# Side-chain preferences in a nanobody designed against CutA1

The starting design is a 119-residue nanobody that sits against CutA1, a divalent ion tolerance protein, chiefly through its CDR2 and CDR3 loops. All structures and binding effects described here come from computation, not from measurement.

Target sequence: MVLPEFAVVFCTAPAGEAEALARALVDARLAACVNVVDVHSCFRWKGTVENEAERLLVAKTQHRLLEPLIERIRELHSYETPEIIALPIVGGYAPYLDWVREETA

Starting nanobody: QLQLVETGGGLVKPGGSLRLSCVVSGFNLTDYVMAWVRQAPGKELEWVSSINVRKNLSYYEDSVKGRFTISTDNAKNTLYLQMSSLKPEDTAVYYCARRETDGPHFDYWGQGTQVTVSS

In silico complex, binder last:
Amino acid sequence: MVLPEFAVVFCTAPAGEAEALARALVDARLAACVNVVDVHSCFRWKGTVENEAERLLVAKTQHRLLEPLIERIRELHSYETPEIIALPIVGGYAPYLDWVREETA
Amino acid sequence: QLQLVETGGGLVKPGGSLRLSCVVSGFNLTDYVMAWVRQAPGKELEWVSSINVRKNLSYYEDSVKGRFTISTDNAKNTLYLQMSSLKPEDTAVYYCARRETDGPHFDYWGQGTQVTVSS
């Protein structure tokens, strides 16, 4: 299977850290754009279901940059095991995708 | 028995400096993410700065970046916030808090120390 050229990456972070993380990824040209979205997380932690406010980062990048992007997030993220998952972009508006390529060159 | 005790608050003129301390007992601060969170009168809690000592990472809210420095003295189990170029907008009660390294929840808080920036 041939992997698409572009990927979207989801990462959650504490509210106070999300914008700085997003800026760092864009400054390094590891992502062209990172949306930061308010979310409420529901998860099991030490036997109890917890509900916490967090921020969701939605990064648009090239598939070839996935490894360095994940490594950079790991280096900067305050969590020891942060949520970082990638999904293929199977299509899109071509001028926008061209821009993503240009800003992550 | 877990305790976080803040000291170092006070009245200071705009442009001045203060150093806040948070002495921690009952746990080793290097095992957690430590933070400063503030609350201005009538306002919601606002995260200010965090430090993960093991990862050697410090984080700052945009309005304090370049003016505030978070640090620790691990031997004294003490967290610091060095504040400089203080503005009236920095007036608040400052709390020391801790959280686990793999979750967003602050589970223990200090009593807070008042910082007032006024002419």
């Amino acid at each position: 299977m041939v992997l698409p050229e572009f990927a979207v990456v989801f990462c959650t972070a504490p509210a106070g850290e999300a914008e700085a993380l997003a800026r760092a990824l864009v400054d390094a040209r590891l992502a062209a754009c990172v949306n930061v979205v308010d979310v409420h997380s529901c998860f099991r932690w030490k036997g109890t279901v917890e509900n916490e406010a967090e921020r969701l980062l939605v990064a648009k990048t090239q598939h070839r940059l996935l490894e360095p992007l994940i490594e950079r997030i790991r280096e900067l993220h305050s969590y020891e095991t942060p949520e970082i998952i990638a999904l293929p972009i199977v299509g899109g508006y071509a001028p926008y995708l061209d821009w993503v390529r240009e800003e992550t060159a | 028995q877990l305790q976080l005790v803040e000291t170092g608050g006070g009245l200071v003129k705009p442009g001045g400096s203060l150093r806040l301390s948070c002495v921690v007992s009952g746990f080793n601060l290097t095992d957690y993410v430590m933070a400063w969170v503030r609350q201005a009168p009538g306002k919601e809690l606002e995260w200010v700065s965090s430090i993960n000592v093991r990862k050697n990472l410090s984080y700052y809210e945009d309005s304090v970046k370049g003016r505030f420095t978070i640090s620790t003295d691990n031997a004294k189990n003490t967290l610091y916030l060095q504040m400089s170029s203080l503005k009236p907008e920095d007036t608040a009660v400052y709390y020391c808090a801790r959280r686990e390294t793999d979750g967003p929840h602050f589970d223990y808080w200090g009593q807070g120390t008042q910082v007032t920036v006024s002419s």

Residues are numbered sequentially along each chain, not by an antibody scheme. CDR2 lies along target residues Arg74 to Tyr79, where a helix gives way to a loop, and hydrogen-bonds to their backbone. CDR3 follows that loop to Thr81, forms salt bridges with the target's Glu17 and Lys46, and reaches the strands bearing Phe43, Trp45 and Glu52. Each mutant is made from, and compared with, the best design so far, called the incumbent.

## R99D+P104V

The first mutant alters two CDR3 residues: Arg99, which pairs with target Glu17 and hydrogen-bonds to Ser78, and Pro104, which rests on target Phe43, Glu52 and Glu54. Its affinity is estimated to be lower than that of the starting design. No reliable pose emerges, and this comparison alone cannot separate the two mutations.

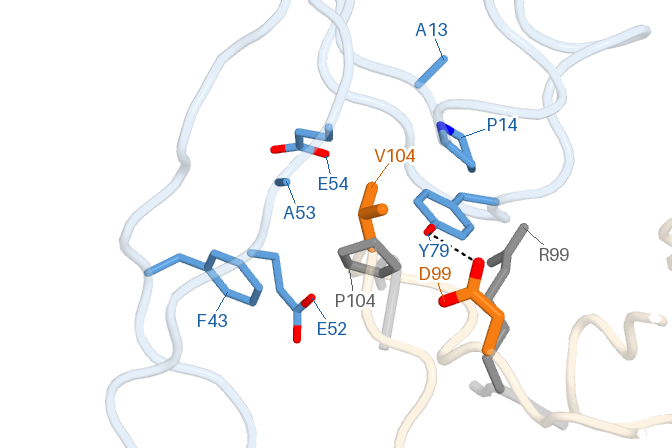
R99D+P104V near target Pro14, Phe43, Glu52 and Glu54, with old side chains in gray, new ones in orange and target residues in blue. The close-ups each come from a single predicted structure, whose polar contacts are dashed; the text follows the consensus of the predictions, so the two can differ.

## E100D

Binder Glu100 lies against target Trp45 and forms a salt bridge with Lys46. With E100D, the nanobody may well bind just as before, so the incumbent stays. Aspartate keeps both interactions, suggesting that a carboxylate serves here at either length.

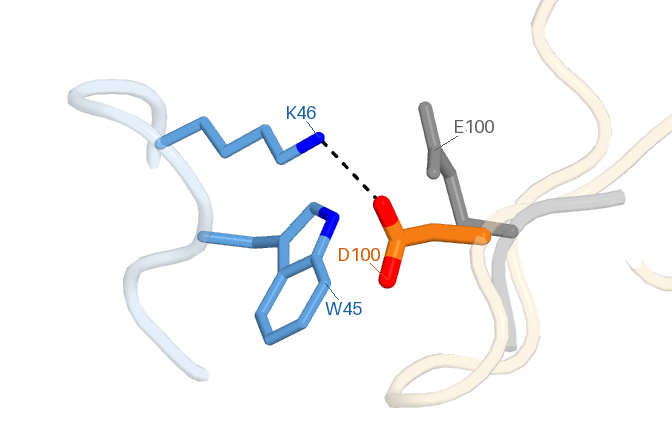
E100D beside target Trp45 and Lys46.

## T101L

Binder Thr101 shares a backbone-to-backbone hydrogen bond with target Glu80. If T101L is tested, it should come out level with the incumbent, which is retained. Leucine preserves that bond and adds packing against Glu80, without evident benefit.

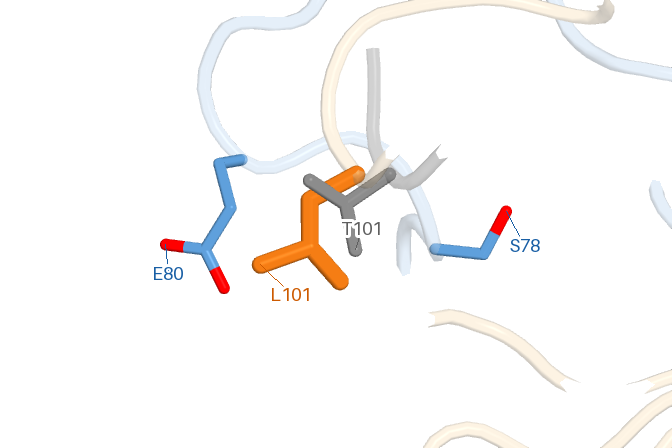
T101L beside target Ser78 and Glu80.

## R99D

Here binder Arg99, the partner of target Glu17 and Ser78, is mutated alone. Its computed binding is judged worse than the incumbent's. The complex cannot be modelled with confidence, but reversing the charge probably turns attraction to Glu17 into repulsion.

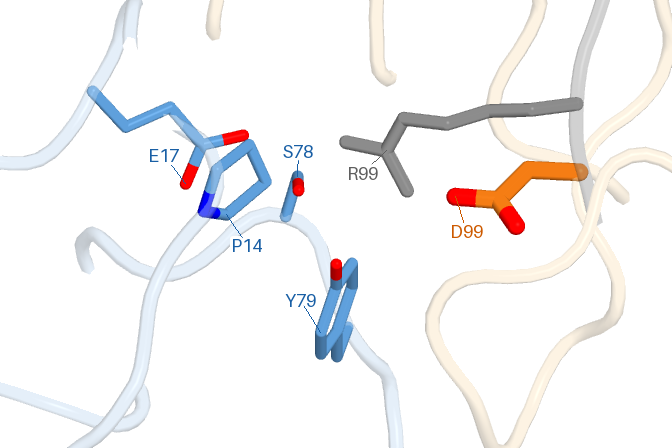
R99D among target Pro14, Glu17, Ser78 and Tyr79.

## Y59R

In CDR2, Tyr59 leans on target Glu17 and Ser78 and hydrogen-bonds to the backbone of Leu76 and Ser78. Prediction places Y59R below the incumbent. With no dependable pose, one can only infer that a flexible, charged side chain replaces the ring's packing poorly, even with a glutamate nearby.

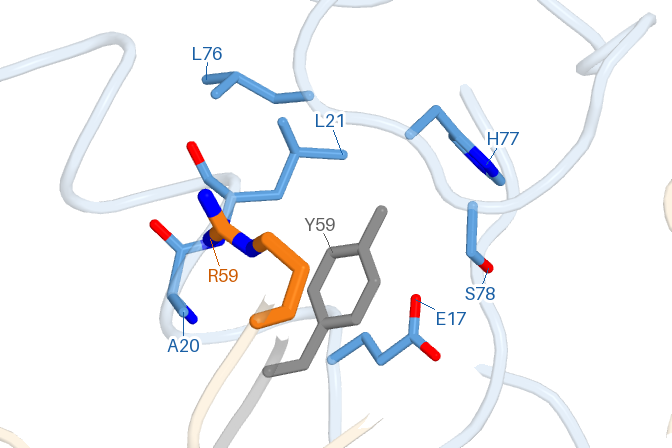
Y59R near target Glu17, Ala20, Leu76 and Ser78.

## G103H

Gly103 of CDR3 has no side chain and only grazes target Tyr79. With G103H, the binder is expected to bind far more tightly, and this mutant becomes the incumbent. Histidine nestles against target Phe43, Trp45, Glu50 and Glu52 and hydrogen-bonds to Glu50. Its ring, both aromatic and polar, seems well matched to this patch of aromatic and acidic residues. Filling the space apparently outweighs the loss of the backbone bond between binder Thr101 and target Glu80.

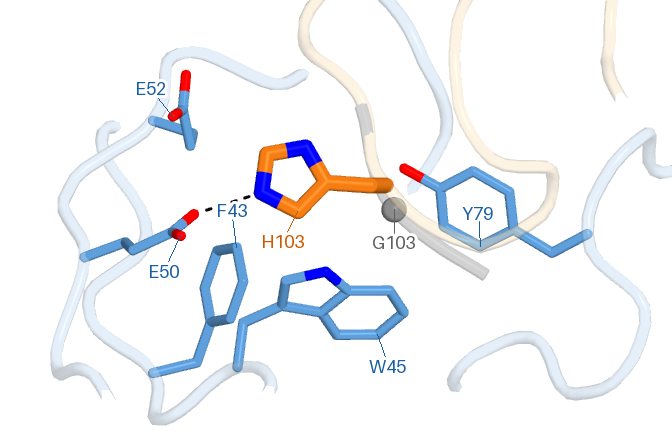
G103H with target Phe43, Trp45, Glu50, Glu52 and Tyr79.

## R99T+E100D

This pair alters both CDR3 salt bridges, from Arg99 to target Glu17 and from Glu100 to target Lys46. The mutant's affinity is estimated to be much lower than the incumbent's. Asp100 holds its bridge, whereas Thr99 makes no lasting contact, and binder Tyr59 lets go of target Ser78. Since E100D alone is neutral in the starting design, losing arginine is the likelier cause.

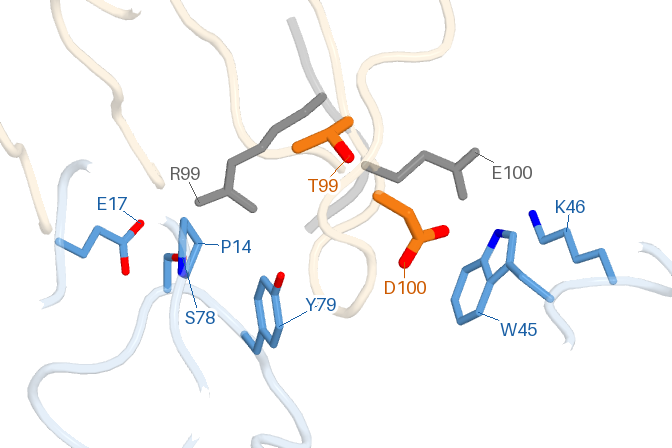
R99T+E100D near target Glu17, Trp45, Lys46 and Ser78.

## R99L+P104F

Hydrophobic residues now replace binder Arg99, which engages target Glu17 and Ser78, and binder Pro104, which covers target Glu52 and Glu54. The nanobody may well bind much less avidly. No trustworthy pose is obtained. Leucine cannot form the salt bridge and phenylalanine may crowd the strand, but their separate effects are unknown.

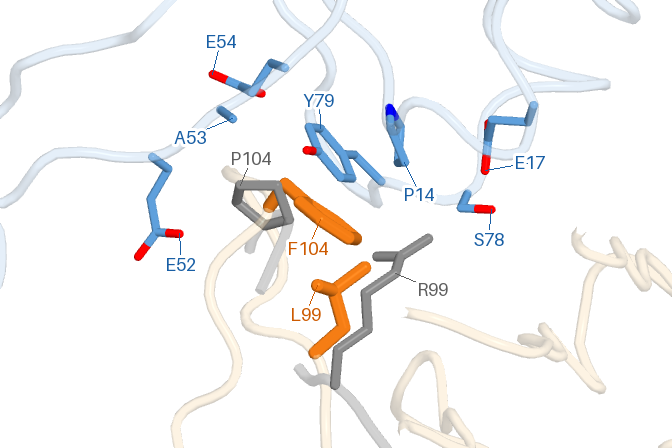
R99L+P104F near target Glu17, Glu52, Glu54 and Ser78.

## N52L

Asn52 of CDR2 hydrogen-bonds to the backbone of target Ser78. If tested, N52L is predicted to finish behind the incumbent. Leucine touches target Glu80 instead, and binder Lys55 loses its bonds to the backbone of target Arg74, His77 and Tyr79. New contacts, including a salt bridge from binder Arg54 to Glu80, do not appear to compensate. The small amide probably helps hold CDR2 in register with the target loop.

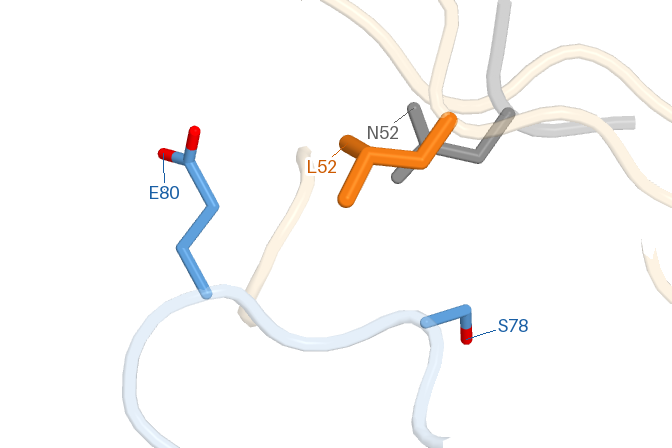
N52L beside target Ser78 and Glu80.

## D102W

Binder Asp102 sits against target Trp45, Tyr79 and Glu80 and hydrogen-bonds to the backbone of Glu80 and Thr81. Set against the incumbent, D102W is judged far worse in modelled binding. Its placement is uncertain, but tryptophan cannot accept hydrogen bonds as a carboxylate does and is probably too bulky for this niche.

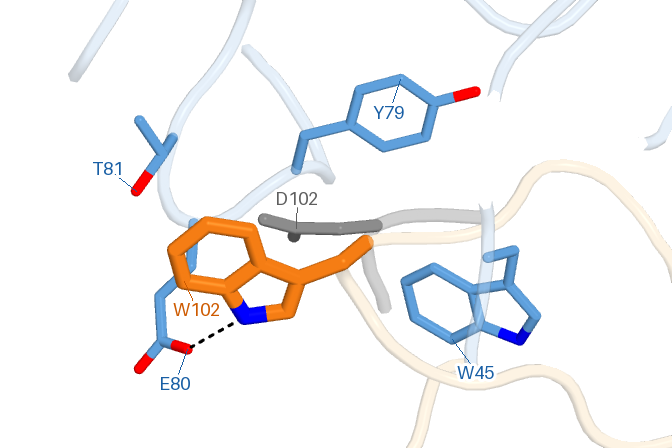
D102W among target Trp45, Tyr79, Glu80 and Thr81.

## V33Q+S50N

Val33 in CDR1 scarcely reaches target Ser78, and Ser50 in CDR2 only brushes target Glu17. Computation places V33Q+S50N above the incumbent, and both mutations are carried forward. Gln33 lies against Ser78 and hydrogen-bonds to its side chain and backbone, while Asn50 bonds to Glu17. Binder Tyr59 and Arg99 give up their Ser78 contacts, and binder Arg54 gains a salt bridge with target Glu80. The longer amides plausibly span gaps to polar partners, although this mutant cannot apportion the credit.

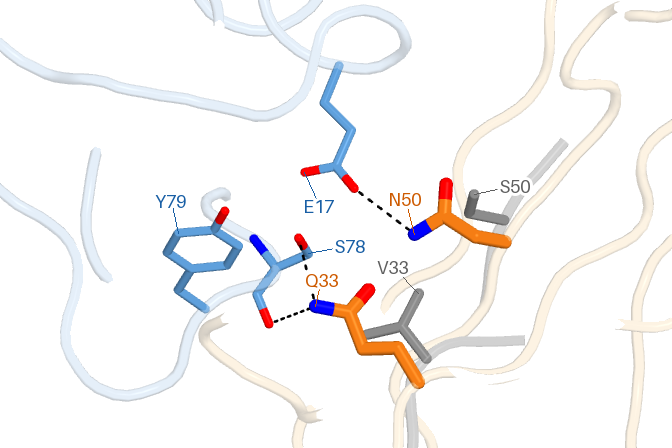
V33Q+S50N with target Glu17, Ser78 and Tyr79.

## L57G+R99I

Binder Leu57 contacts target Leu76, while binder Arg99 now rests on target Pro14 and still pairs with Glu17. With L57G+R99I, the nanobody is expected to bind far less tightly. No convincing pose results. Removing a hydrophobic contact and removing a salt bridge could each contribute.

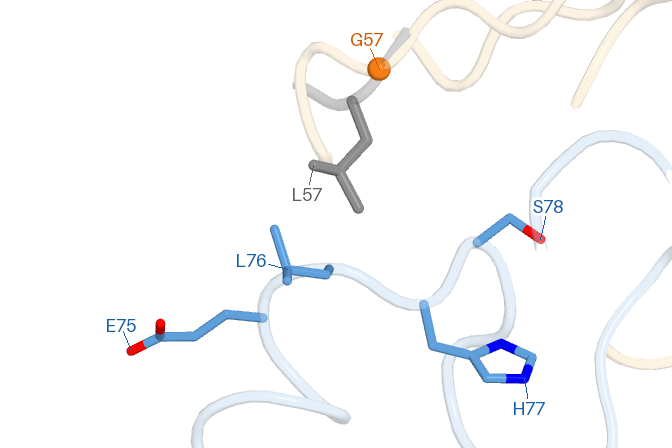
L57G near target Glu75, Leu76, His77 and Ser78.

## N50S

This mutation returns binder Asn50, hydrogen-bonded to target Glu17, to serine while keeping Gln33. Affinity is estimated to fall well below the incumbent's. Serine also bonds to Glu17 here, so the contacts do not explain the large drop. The comparison nevertheless indicates that Asn50 matters when Gln33 is present.

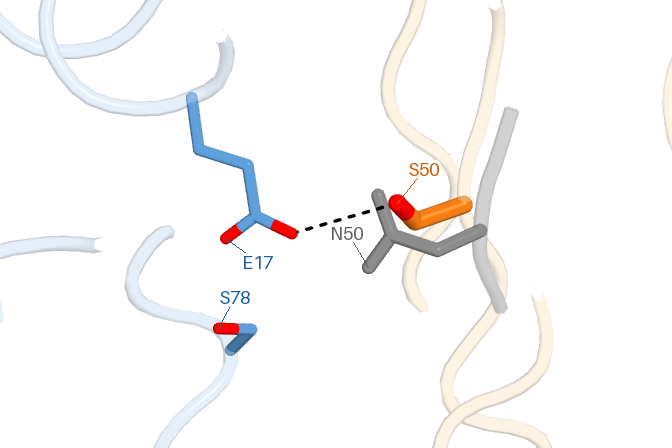
N50S beside target Glu17 and Ser78.

## N50S+R54F

The same reversion beside target Glu17 is combined with mutation of binder Arg54, the salt-bridge partner of target Glu80. This mutant may well bind far less avidly than the incumbent. Phenylalanine offers Glu80 packing but no charge, and binder Gln33 loses its packing and backbone bond with target Ser78. Because N50S alone is already so costly, no separate penalty can be assigned to R54F.

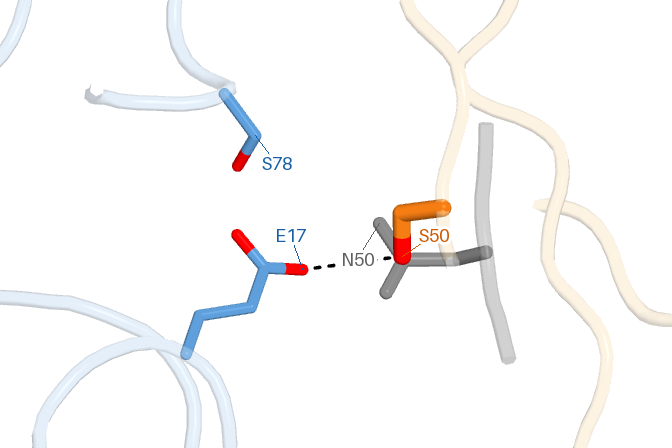
The N50S mutation of this pair, with target Glu17 and Ser78.

## T101I

In the incumbent, binder Thr101 only skims target Ser78, Tyr79 and Glu80. If T101I is tested, it should come out ahead, and on that prediction it becomes the incumbent. Isoleucine presses against Glu80, and binder Leu57 extends its contacts to target His77 and Ser78. Leucine at position 101 also touches Glu80 yet brings no gain in the starting design, so hydrophobicity alone is an unlikely explanation. Isoleucine's β-branched shape or the intervening mutations may make the difference.

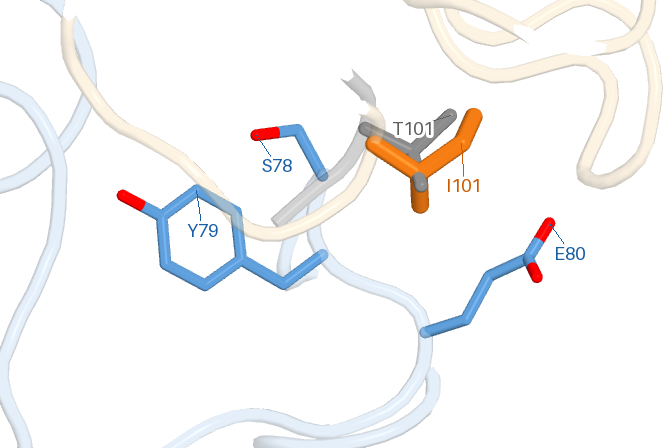
T101I beside target Ser78, Tyr79 and Glu80.

## Y59L

Binder Tyr59 now lies on target Glu17 and Ala20 and hydrogen-bonds to the Leu76 backbone. The predicted binding of Y59L is judged about equivalent to the incumbent's, and tyrosine is kept. Leucine retains only the Glu17 packing; elsewhere in the binder, Trp47 gains contact with Glu17 and Leu57 loses its packing. Taken with Y59R in the starting design, this suggests that an uncharged, hydrophobic side chain matters more here than the hydroxyl.

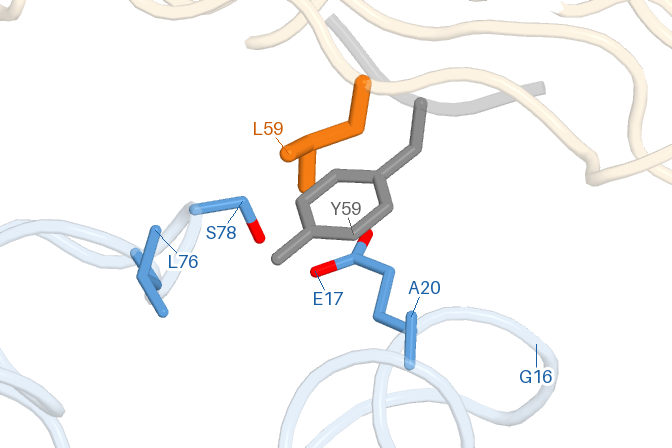
Y59L near target Glu17, Ala20, Leu76 and Ser78.

## V33Q+S50N+T101I+G103H

The best design of the series carries these four mutations. It is predicted to bind far better than the starting design, with a confidently modelled interface.

Final nanobody: QLQLVETGGGLVKPGGSLRLSCVVSGFNLTDYQMAWVRQAPGKELEWVSNINVRKNLSYYEDSVKGRFTISTDNAKNTLYLQMSSLKPEDTAVYYCARREIDHPHFDYWGQGTQVTVSS

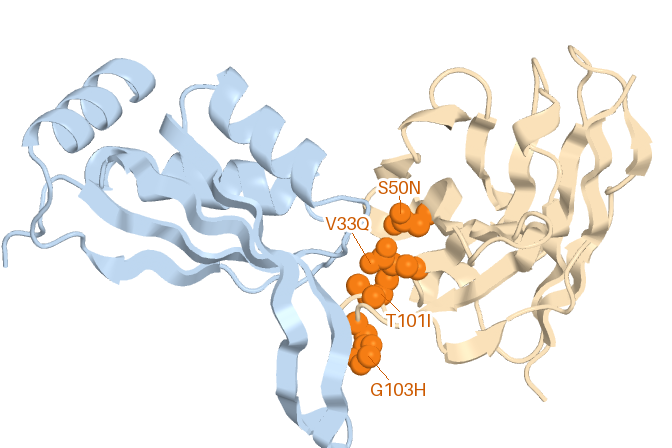
The whole final complex, with CutA1 in pale blue, the nanobody in pale orange and the side chains that differ from the start as orange spheres.

## What CutA1 asks of a binder

The predictions favor a binder that engages three parts of the target. At Glu17, they favor the positive charge of binder Arg99 together with the amide of Asn50. On the strand surface around Phe43, Trp45 and Glu50, they favor a polar ring, binder His103, with either acidic residue at position 100 facing target Lys46. Along the target's Ser78 to Thr81 loop, they favor compact hydrogen-bonding side chains, binder Asn52 and Asp102, and isoleucine at 101 for packing. Binder Gln33 also bonds to this loop, although its benefit alone is not established.

Binder position 59 accepts tyrosine or leucine, but arginine there is disfavored. The predictions also argue against tryptophan at 102, leucine at 52, serine at 50 alongside Gln33, and giving up Arg99, since every mutant lacking it ranks below its incumbent.